Client: My target is a DUF402 domain-containing protein from Paenibacillaceae: MDDEITIQVLKYGDHLHYEWTTKLLEKTETHIFVLGEYGRKLNHYTKQKIFTVDNWTIEFFSCDLWFTVSADVVDGKINQYYCNINEPAKIKGNTVSFVDLDLDLIQRNGDWKVVDEDEFEINSVRFNYPEELIRRSRKELDNLQDRVKNNKFPFDGAIERFIEFIPK

My starting design is a 70-residue minibinder: QPGEVVSFRDEMLKEFLEDYERKVAELKAAGGSEEDKKKLEELEKEKREVEYEYKNGPVLSAWVRSRVLR

Here is the predicted structure of the unmutated complex.
């Protein structure tokens, strides 16, 4: 339990939306890598469901960057990426929390795709996002796409360092 | 307060199939242009891929995750 890290996803206005637990891999002053273990529970408070998640992930959260990365690992290699645009995380003790800004960038079969632009438009009205936050979210999505294209951290091999901690 | 306990993987498939059925219905209502027929073919291919992944592999496509977690 001493290496257990709780990940909390908030909606704008700091409403707890869902959370899950992970194991610490690496923590610095600016970011954290964690292991999503097979069989972990995700508590979705908004939907009032507990999901059992039967996969292995290496997950990245940053105090400075406006995105997360979740890398699904299958047979000793990364199978796909899920990246979410969010306000920079707050890493406090054993809790990582961040405000989800709806926009996602995913990779399947080598192809990167933006998804959930509709959800972003709906939530910008529903939660009353300030105009400056809307512009920043779109800018940070563009920045993430460029980071991926240019193989910048954490897409520079940093995530692959942790594959060895997942059973084959 | 804990709620219903479900497999994330099963919920992902359920959400995907519901979305698939909705999209197919919309395309059929749209009148069957050549573009609509191509979109329908792509949806059917995607459905087969997702069903195969569900039956044979540990992970489904990441965009389904975003729909389940909304």
């Amino acid at each position: 339990m001493d290496d257990e890290i709780t990940i909390q996803v908030l909606k704008y206005g700091d409403h707890l939306h869902y959370e899950w637990t992970t194991k610490l891999l690496e923590k610095t002053e600016t970011h954290i890598f964690v292991l999503g273990e097979y069989g972990r529970k995700l508590n979705h408070y908004t939907k009032q469901k507990i999901f059992t998640v039967d996969n292995w992930t290496i997950e990245f959260f940053s105090c400075d960057l406006w995105f997360t990365v979740s890398a699904d690992v299958v047979d000793g290699k990364i199978n796909q990426y899920y990246c979410n645009i969010n306000e920079p995380a707050k890493i406090k003790g054993n809790t990582v929390s961040f405000v989800d800004l709806d926009l996602d960038l995913i990779q399947r079969n080598g192809d990167w795709k933006v998804v959930d632009e509709d959800e972003f438009e709906i939530n910008s009205v529903r939660f009353n996002y300030p105009e400056e936050l809307i512009r920043r979210s779109r800018k940070e999505l563009d920045n993430l796409q460029d980071r991926v294209k240019n193989n910048k951290f954490p897409f520079d091999g940093a995530i692959e360092r942790f594959i060895e901690f997942i059973p084959k | 307060q804990p709620g219903e306990v479900v497999s994330f993987r099963d919920e992902m498939l359920k959400e995907f199939l519901e979305d698939y059925e909705r999209k197919v219905a919309e395309l059929k209502a749209a009148g069957g242009s050549e573009e609509d027929k191509k979109k329908l073919e792509e949806l059917e291919k995607e459905k087969r891929e997702v069903e195969y992944e569900y039956k044979n592999g540990p992970v489904l496509s990441a965009w389904v995750r975003s729909r389940v977690l909304r």

How does it sit?

Consultant: All structures and binding effects here are computed, not measured. The binder's first strand pairs with the target's backbone at Gln48, Ile50 and Thr52. Binder Val6, Phe8, Val68 and Leu69 gather around target Phe51, while the third helix lies against target Tyr82 and Ile106. Salt bridges join binder Glu11 to target Lys49, Glu53 to target Arg108, and Arg70 to target Asp116, Asp118 and Glu119.

Client: Call the best design so far the template. Which way does the first step, p.Glu11Arg + p.Glu53Ile, shift affinity?

Consultant: Sharply downward, by prediction. Both substitutions remove a salt bridge, and Arg11 would bring positive charge toward target Lys49. No reliable pose emerges, so that explanation rests on the old contacts.

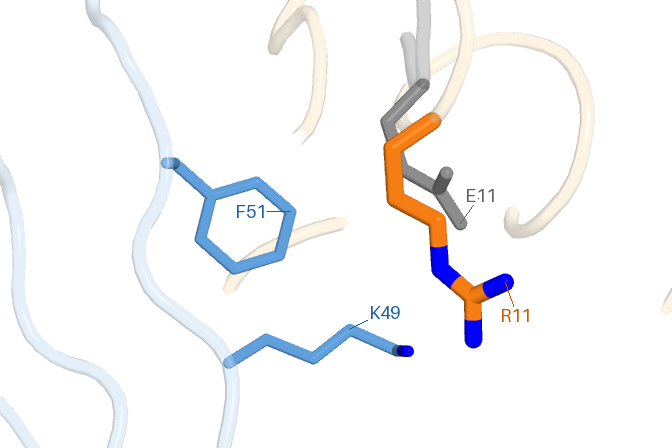
Substitution p.Glu11Arg beside target Lys49 and Phe51, with the old side chain gray, the new one orange and target residues blue. The close-ups each come from a single predicted structure, whose polar contacts are dashed; only those that persist from model to model count as bonds in the text.

Client: I need a binder at least as good as the template. Does p.Glu11Asp clear that bar?

Consultant: No, it is predicted to fall short. Asp11, in the first helix, still pairs with target Lys49 and touches target Phe51. Glutamate's longer reach may fit better, though these contacts hardly explain the loss.

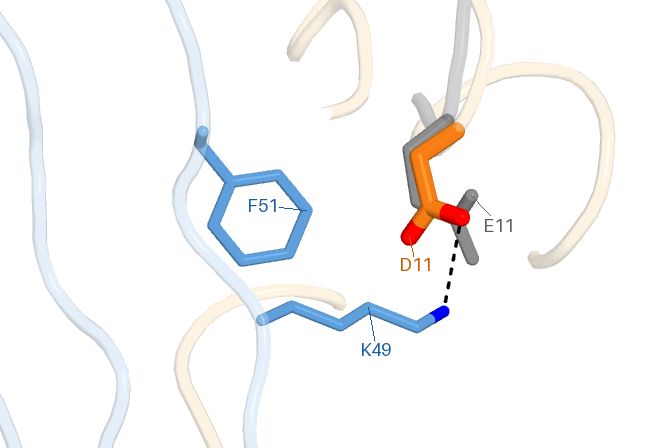
Substitution p.Glu11Asp beside target Lys49 and Phe51.

Client: Is p.Glu53Tyr + p.Val59Met worse at binding than the template?

Consultant: Yes, it is modelled as worse. In the second helix, Tyr53 rests against target Arg108 without the former salt bridge. In the following loop, Met59 loses valine's snug contact with target Asp72 and Val74. Either change could be responsible.

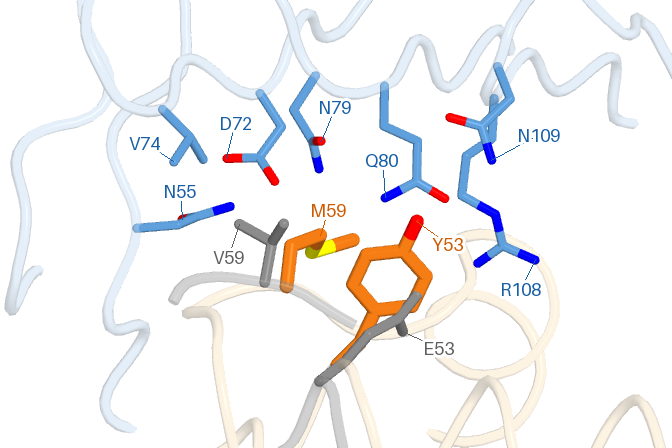
Substitutions p.Glu53Tyr + p.Val59Met near target Asp72, Val74 and Arg108.

Client: Does p.Ser7Ala compromise recognition of the target?

Consultant: No, predicted recognition is about the same. Serine and alanine both merely graze target Thr52 from this strand position, suggesting the hydroxyl contributes little. The template keeps Ser7.

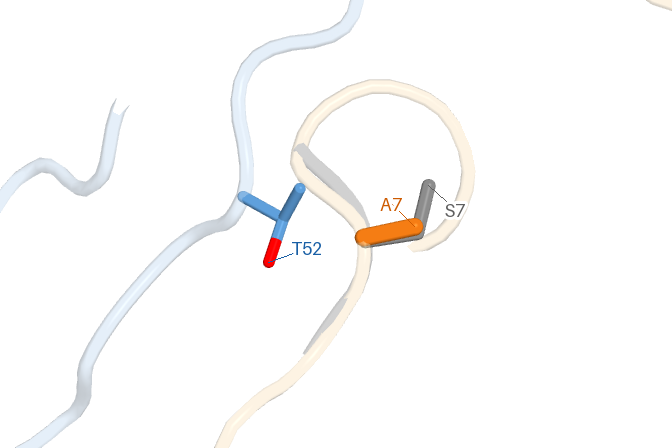
Substitution p.Ser7Ala beside target Thr52.

Client: In which direction does p.Gly3Phe + p.Val5Glu move affinity?

Consultant: Upward; predicted affinity rises, and this becomes the template. Gly3 offered little contact, whereas the Phe3 ring lies against target Tyr45, Gln48, Lys49 and Ile50. On the strand, Glu5 keeps valine's contact with target Ile50 and adds a salt bridge to target Lys41. Both plausibly help, but this step cannot separate them.

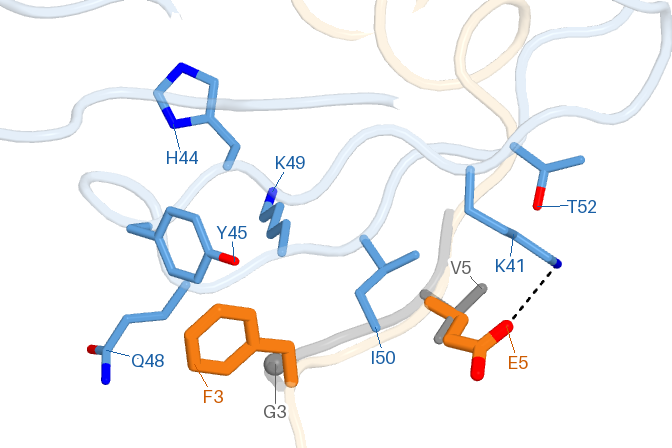
Substitutions p.Gly3Phe + p.Val5Glu near target Lys41, Tyr45, Gln48, Lys49 and Ile50.

Client: Does p.Lys28Glu + p.Glu44Arg at least equal the new template?

Consultant: Yes, it roughly matches it in prediction. These helix positions make no lasting target contact before or after, which probably explains why reversing their charges matters little. The template stays.

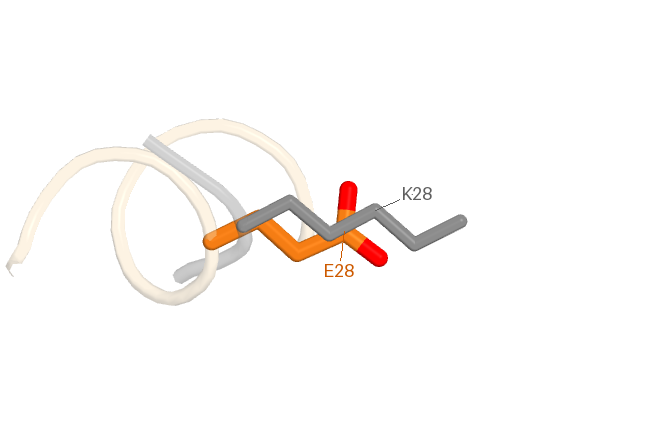
Substitution p.Lys28Glu, with no target residue close enough to draw.

Client: Does p.Glu4Ile + p.Val68Lys bind less well?

Consultant: Yes, predicted binding is far worse. Ile4 preserves the strand's backbone pairing. In the third helix, Lys68 loses valine's contact with target Phe51 and its backbone hydrogen bond to target Lys47. A charge may suit that nonpolar spot poorly, although neither substitution is tested alone.

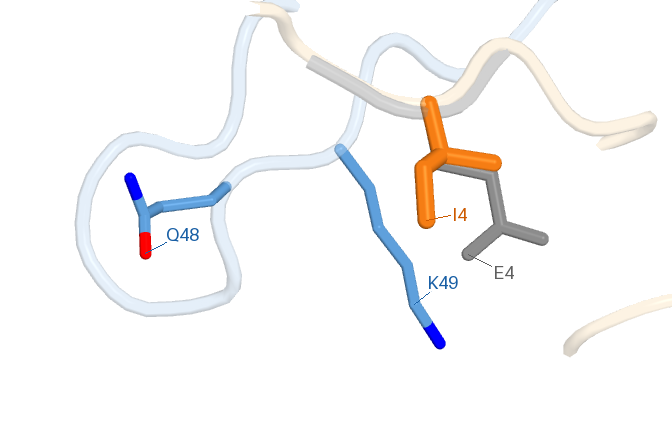
Substitution p.Glu4Ile beside target Gln48 and Lys49.

Client: Does p.Leu60Tyr impair recognition?

Consultant: Yes, modelled recognition suffers. This loop residue keeps its backbone hydrogen bond to target Gln80 and gains a bond to target Asn55, but neighbouring binder Ser61 loses one to target Arg108. The larger ring may unsettle the loop.

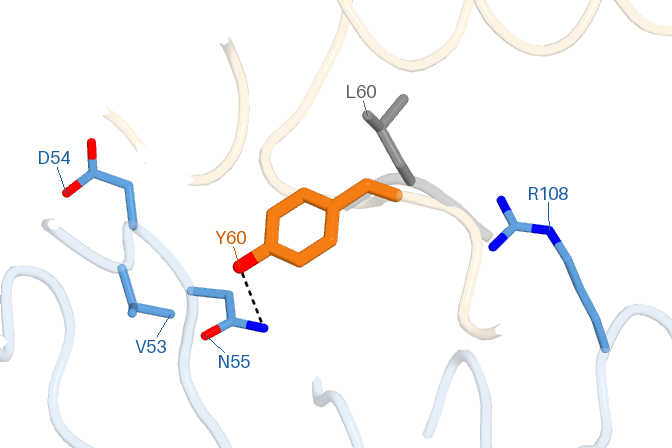
Substitution p.Leu60Tyr near target Val53, Asp54, Asn55 and Arg108.

Client: Where does p.Phe3Gln + p.Glu11Arg take affinity?

Consultant: Far downward, by prediction. Gln3 holds none of the ring's contacts. Arg11 still touches target Phe51, but places a positive charge beside target Lys49, where glutamate formed a salt bridge. Lost packing and repulsion probably combine.

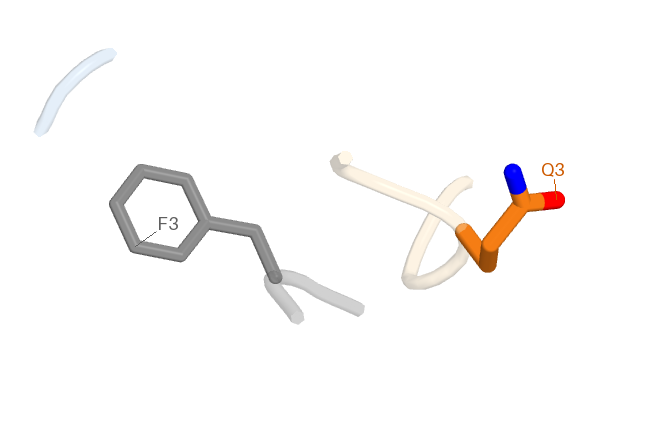
Substitution p.Phe3Gln, with the old binder laid onto the new pose and no target residue close enough to draw.

Client: Does p.Phe3Gln + p.Leu69Phe meet the template's standard?

Consultant: No, it is expected to bind less well. Of the ring's partners, Gln3 retains only target Ile50. Phe69 occupies leucine's place among target Tyr18, Leu42 and Phe51, but loses the backbone hydrogen bonds to target His17 and His44, perhaps because its bulk shifts the helix end.

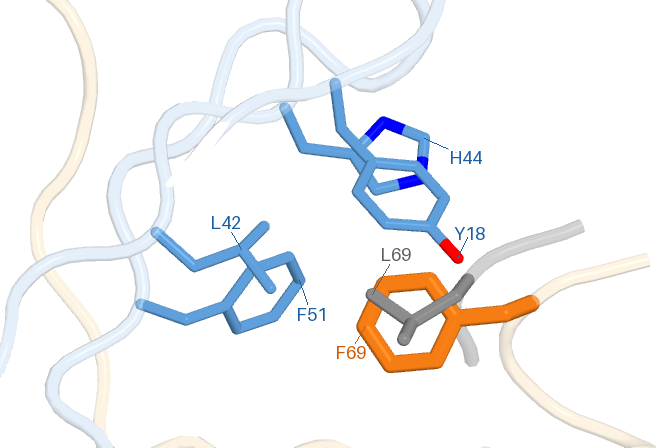
Substitution p.Leu69Phe among target Tyr18, Leu42, His44 and Phe51.

Client: Is p.Glu5Lys + p.Leu60Trp a poorer binder than the template?

Consultant: Yes, much poorer in prediction. Lys5 forfeits the salt bridge to target Lys41 and only brushes target Ile50. Trp60 keeps the backbone bond to target Gln80, but binder Pro58 and Ser61 lose contacts. Both charge reversal and loop crowding may contribute.

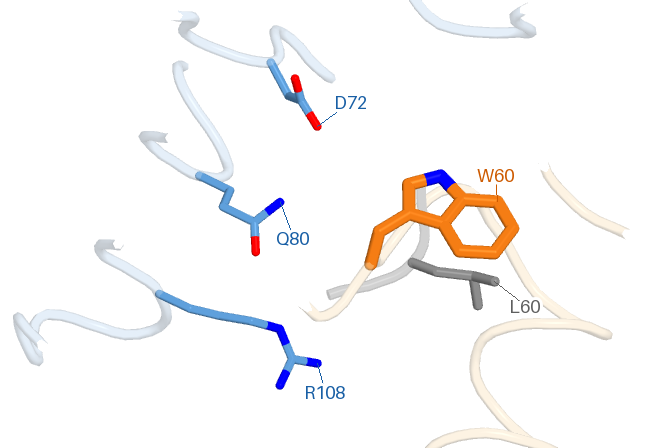
Substitution p.Leu60Trp near target Asp72, Gln80 and Arg108.

Client: Does p.Glu4Asn + p.Glu11Pro compromise recognition?

Consultant: Yes, predicted recognition is severely compromised, and there is no trustworthy pose to inspect. Proline cannot replace Glu11's salt bridge and tends to break helices, which might also disturb the nearby strand where Glu4 pairs with target Ile50.

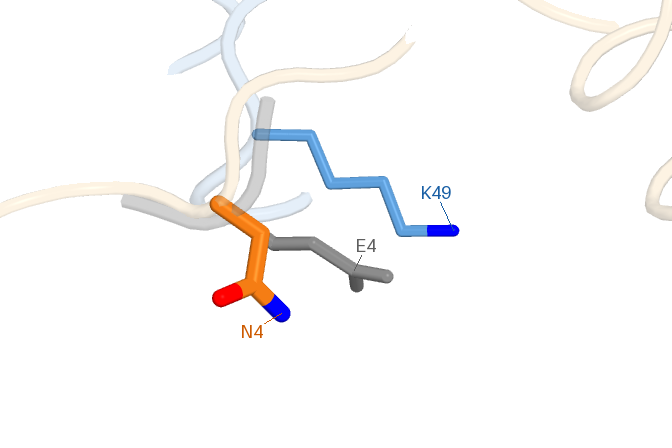
Substitution p.Glu4Asn beside target Lys49.

Client: Which way does affinity go with p.Val59Arg + p.Ser66Gly?

Consultant: Downward, as modelled. Arg59 keeps contact with target Val74 and exchanges target Asn55 for a hydrogen bond to target Asn79. Gly66 gives up serine's packing against target Tyr82 and its bond to target Asp116. Glycine may also loosen the third helix.

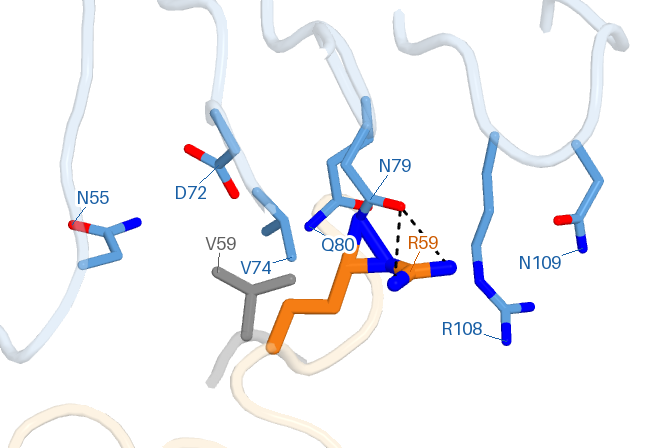
Substitution p.Val59Arg near target Asn55, Val74 and Asn79.

Client: Is p.Glu44Arg + p.Trp63Ala at least as good as the template?

Consultant: Yes, it is predicted to surpass it, and both substitutions enter the template. Position 44 still has no stable target contact, and Ala63 scarcely reaches target Ile106, where tryptophan rested. The contacts do not explain the gain. Less bulk might let the third helix settle better, but neither substitution is isolated.

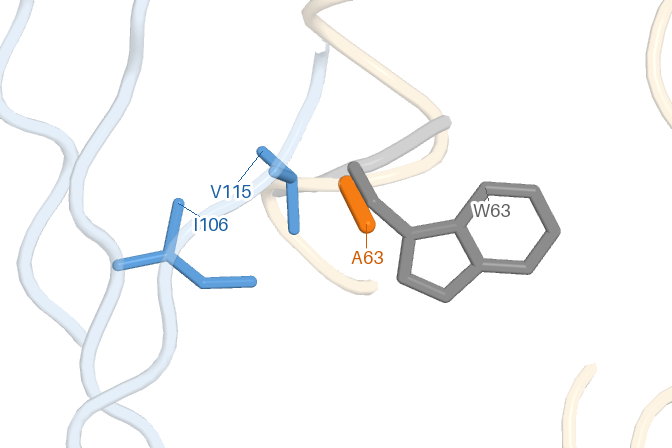
Substitution p.Trp63Ala near target Ile106 and Val115.

Client: Is p.Phe3Tyr + p.Ser66Arg worse at binding?

Consultant: No, it is computed to be about equivalent, so the template stands. Tyr3 keeps the ring's contacts and adds target Asn43. Arg66 replaces serine's hydrogen bond to target Asp116 with salt bridges to target Asp100, Asp104 and Asp116. The cost of stripping water from those charges may offset their attraction.

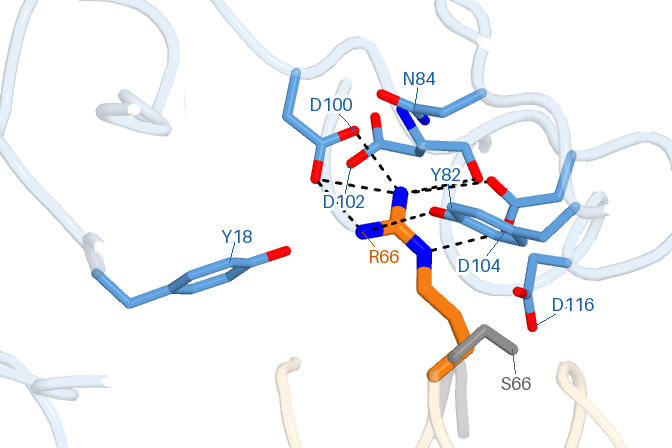
Substitution p.Ser66Arg near target Tyr82, Asp100, Asp102, Asp104 and Asp116.

Client: Does p.Phe8Leu harm recognition?

Consultant: No, predicted recognition improves, and Leu8 joins the template. Like phenylalanine, this first-helix leucine touches target Phe51 and Val53 and bonds to the backbone of target Thr52. Elsewhere, binder Leu69 regains contact with target Phe51, Val59 reaches target Asn79, and Ser66 bonds to target Asp104. The smaller side chain may let the whole binder seat better.

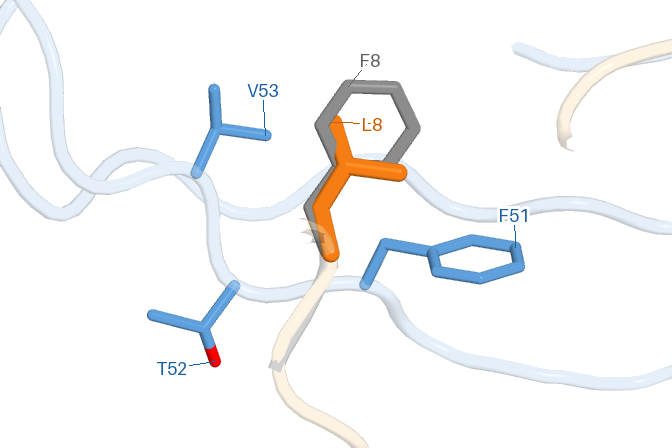
Substitution p.Phe8Leu beside target Phe51, Thr52 and Val53.

Client: How does p.Glu5Asp + p.Glu53Leu shift affinity?

Consultant: In neither direction; expected affinity is about unchanged, and the template stays. Asp5 keeps the salt bridge to target Lys41 and adds a hydrogen bond to target Thr52, while Leu53 loses the bridge to target Arg108. Either that bridge matters little or the effects cancel.

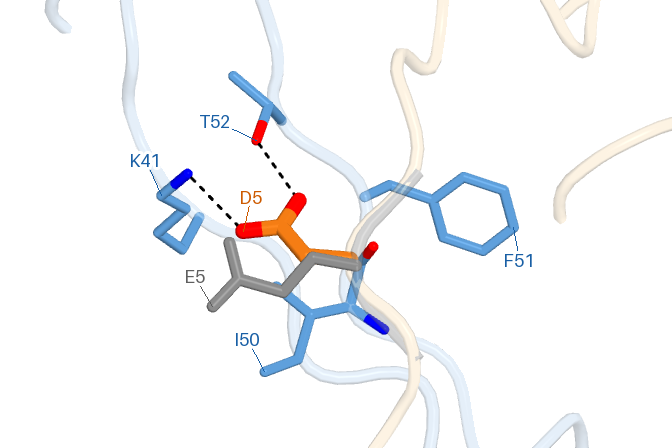
Substitution p.Glu5Asp near target Lys41, Ile50 and Thr52.

Client: Does p.Ser61Gln + p.Arg65Ser clear the bar set by the template?

Consultant: No, its predicted binding falls short. In the loop, Gln61 leans on target Arg108, which serine hardly reached. In the third helix, Ser65 loses arginine's salt bridge to target Asp72. That loss may outweigh the added packing.

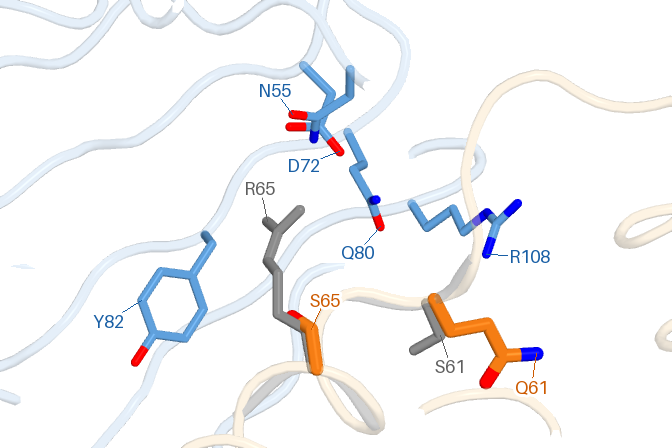
Substitutions p.Ser61Gln + p.Arg65Ser near target Asp72, Gln80 and Arg108.

Client: Is p.Phe3Gly + p.Leu8Phe a weaker binder than the template?

Consultant: Yes, it is predicted to be weaker. Gly3 surrenders the ring's packing around target Tyr45. Phe8 keeps leucine's partners, but the contacts with target Asn79 and Asp104 that arrived with Leu8 disappear. This agrees with the earlier gains involving these positions.

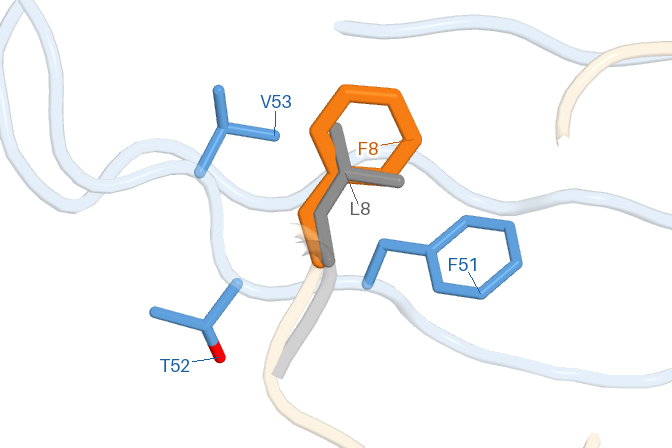
Substitution p.Leu8Phe beside target Phe51, Thr52 and Val53.

Client: Which design comes out best?

Consultant: The one carrying p.Gly3Phe + p.Val5Glu + p.Phe8Leu + p.Glu44Arg + p.Trp63Ala. It is predicted to bind far better than the start, with a confidently modelled interface.

Its sequence: QPFEEVSLRDEMLKEFLEDYERKVAELKAAGGSEEDKKKLEELRKEKREVEYEYKNGPVLSAAVRSRVLR

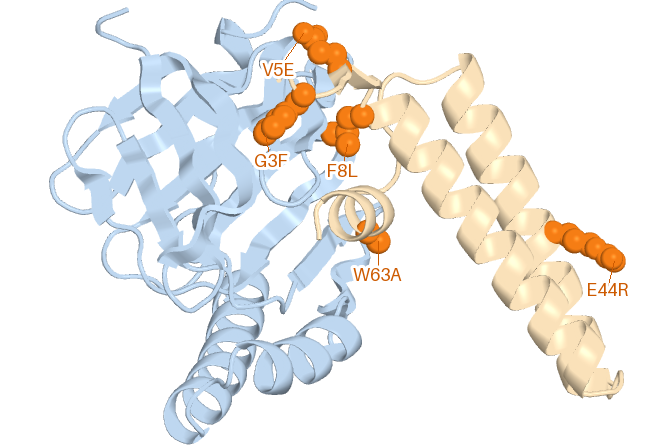
The final complex, with the target pale blue, the binder pale orange and side chains that differ from the start as orange spheres.

Client: So what does this target want from a binder?

Consultant: The predictions favor a strand paired with target Ile50 and Thr52, preceded by an aromatic ring at binder position 3. They favor acids facing the target's lysines: glutamate or possibly aspartate at 5, and specifically glutamate at 11. Around target Phe51, the best design places aliphatic side chains at 6, 8, 68 and 69, with Leu8 the only gain shown by a lone substitution.

Further along, it keeps binder Val59 and Leu60 in the loop, a small residue at 63, Arg65 facing target Asp72, and a hydrogen-bond donor at 66. Binder Arg70 meets the target's acidic patch, though no step tests it.

The predictions argue against shortening Glu11 or putting a large ring at 60. With less certainty, because the substitutions come in pairs, they also discourage positive charge at 5, 11 or 68, proline at 11, long side chains at 59, glycine at 66 and phenylalanine at 69.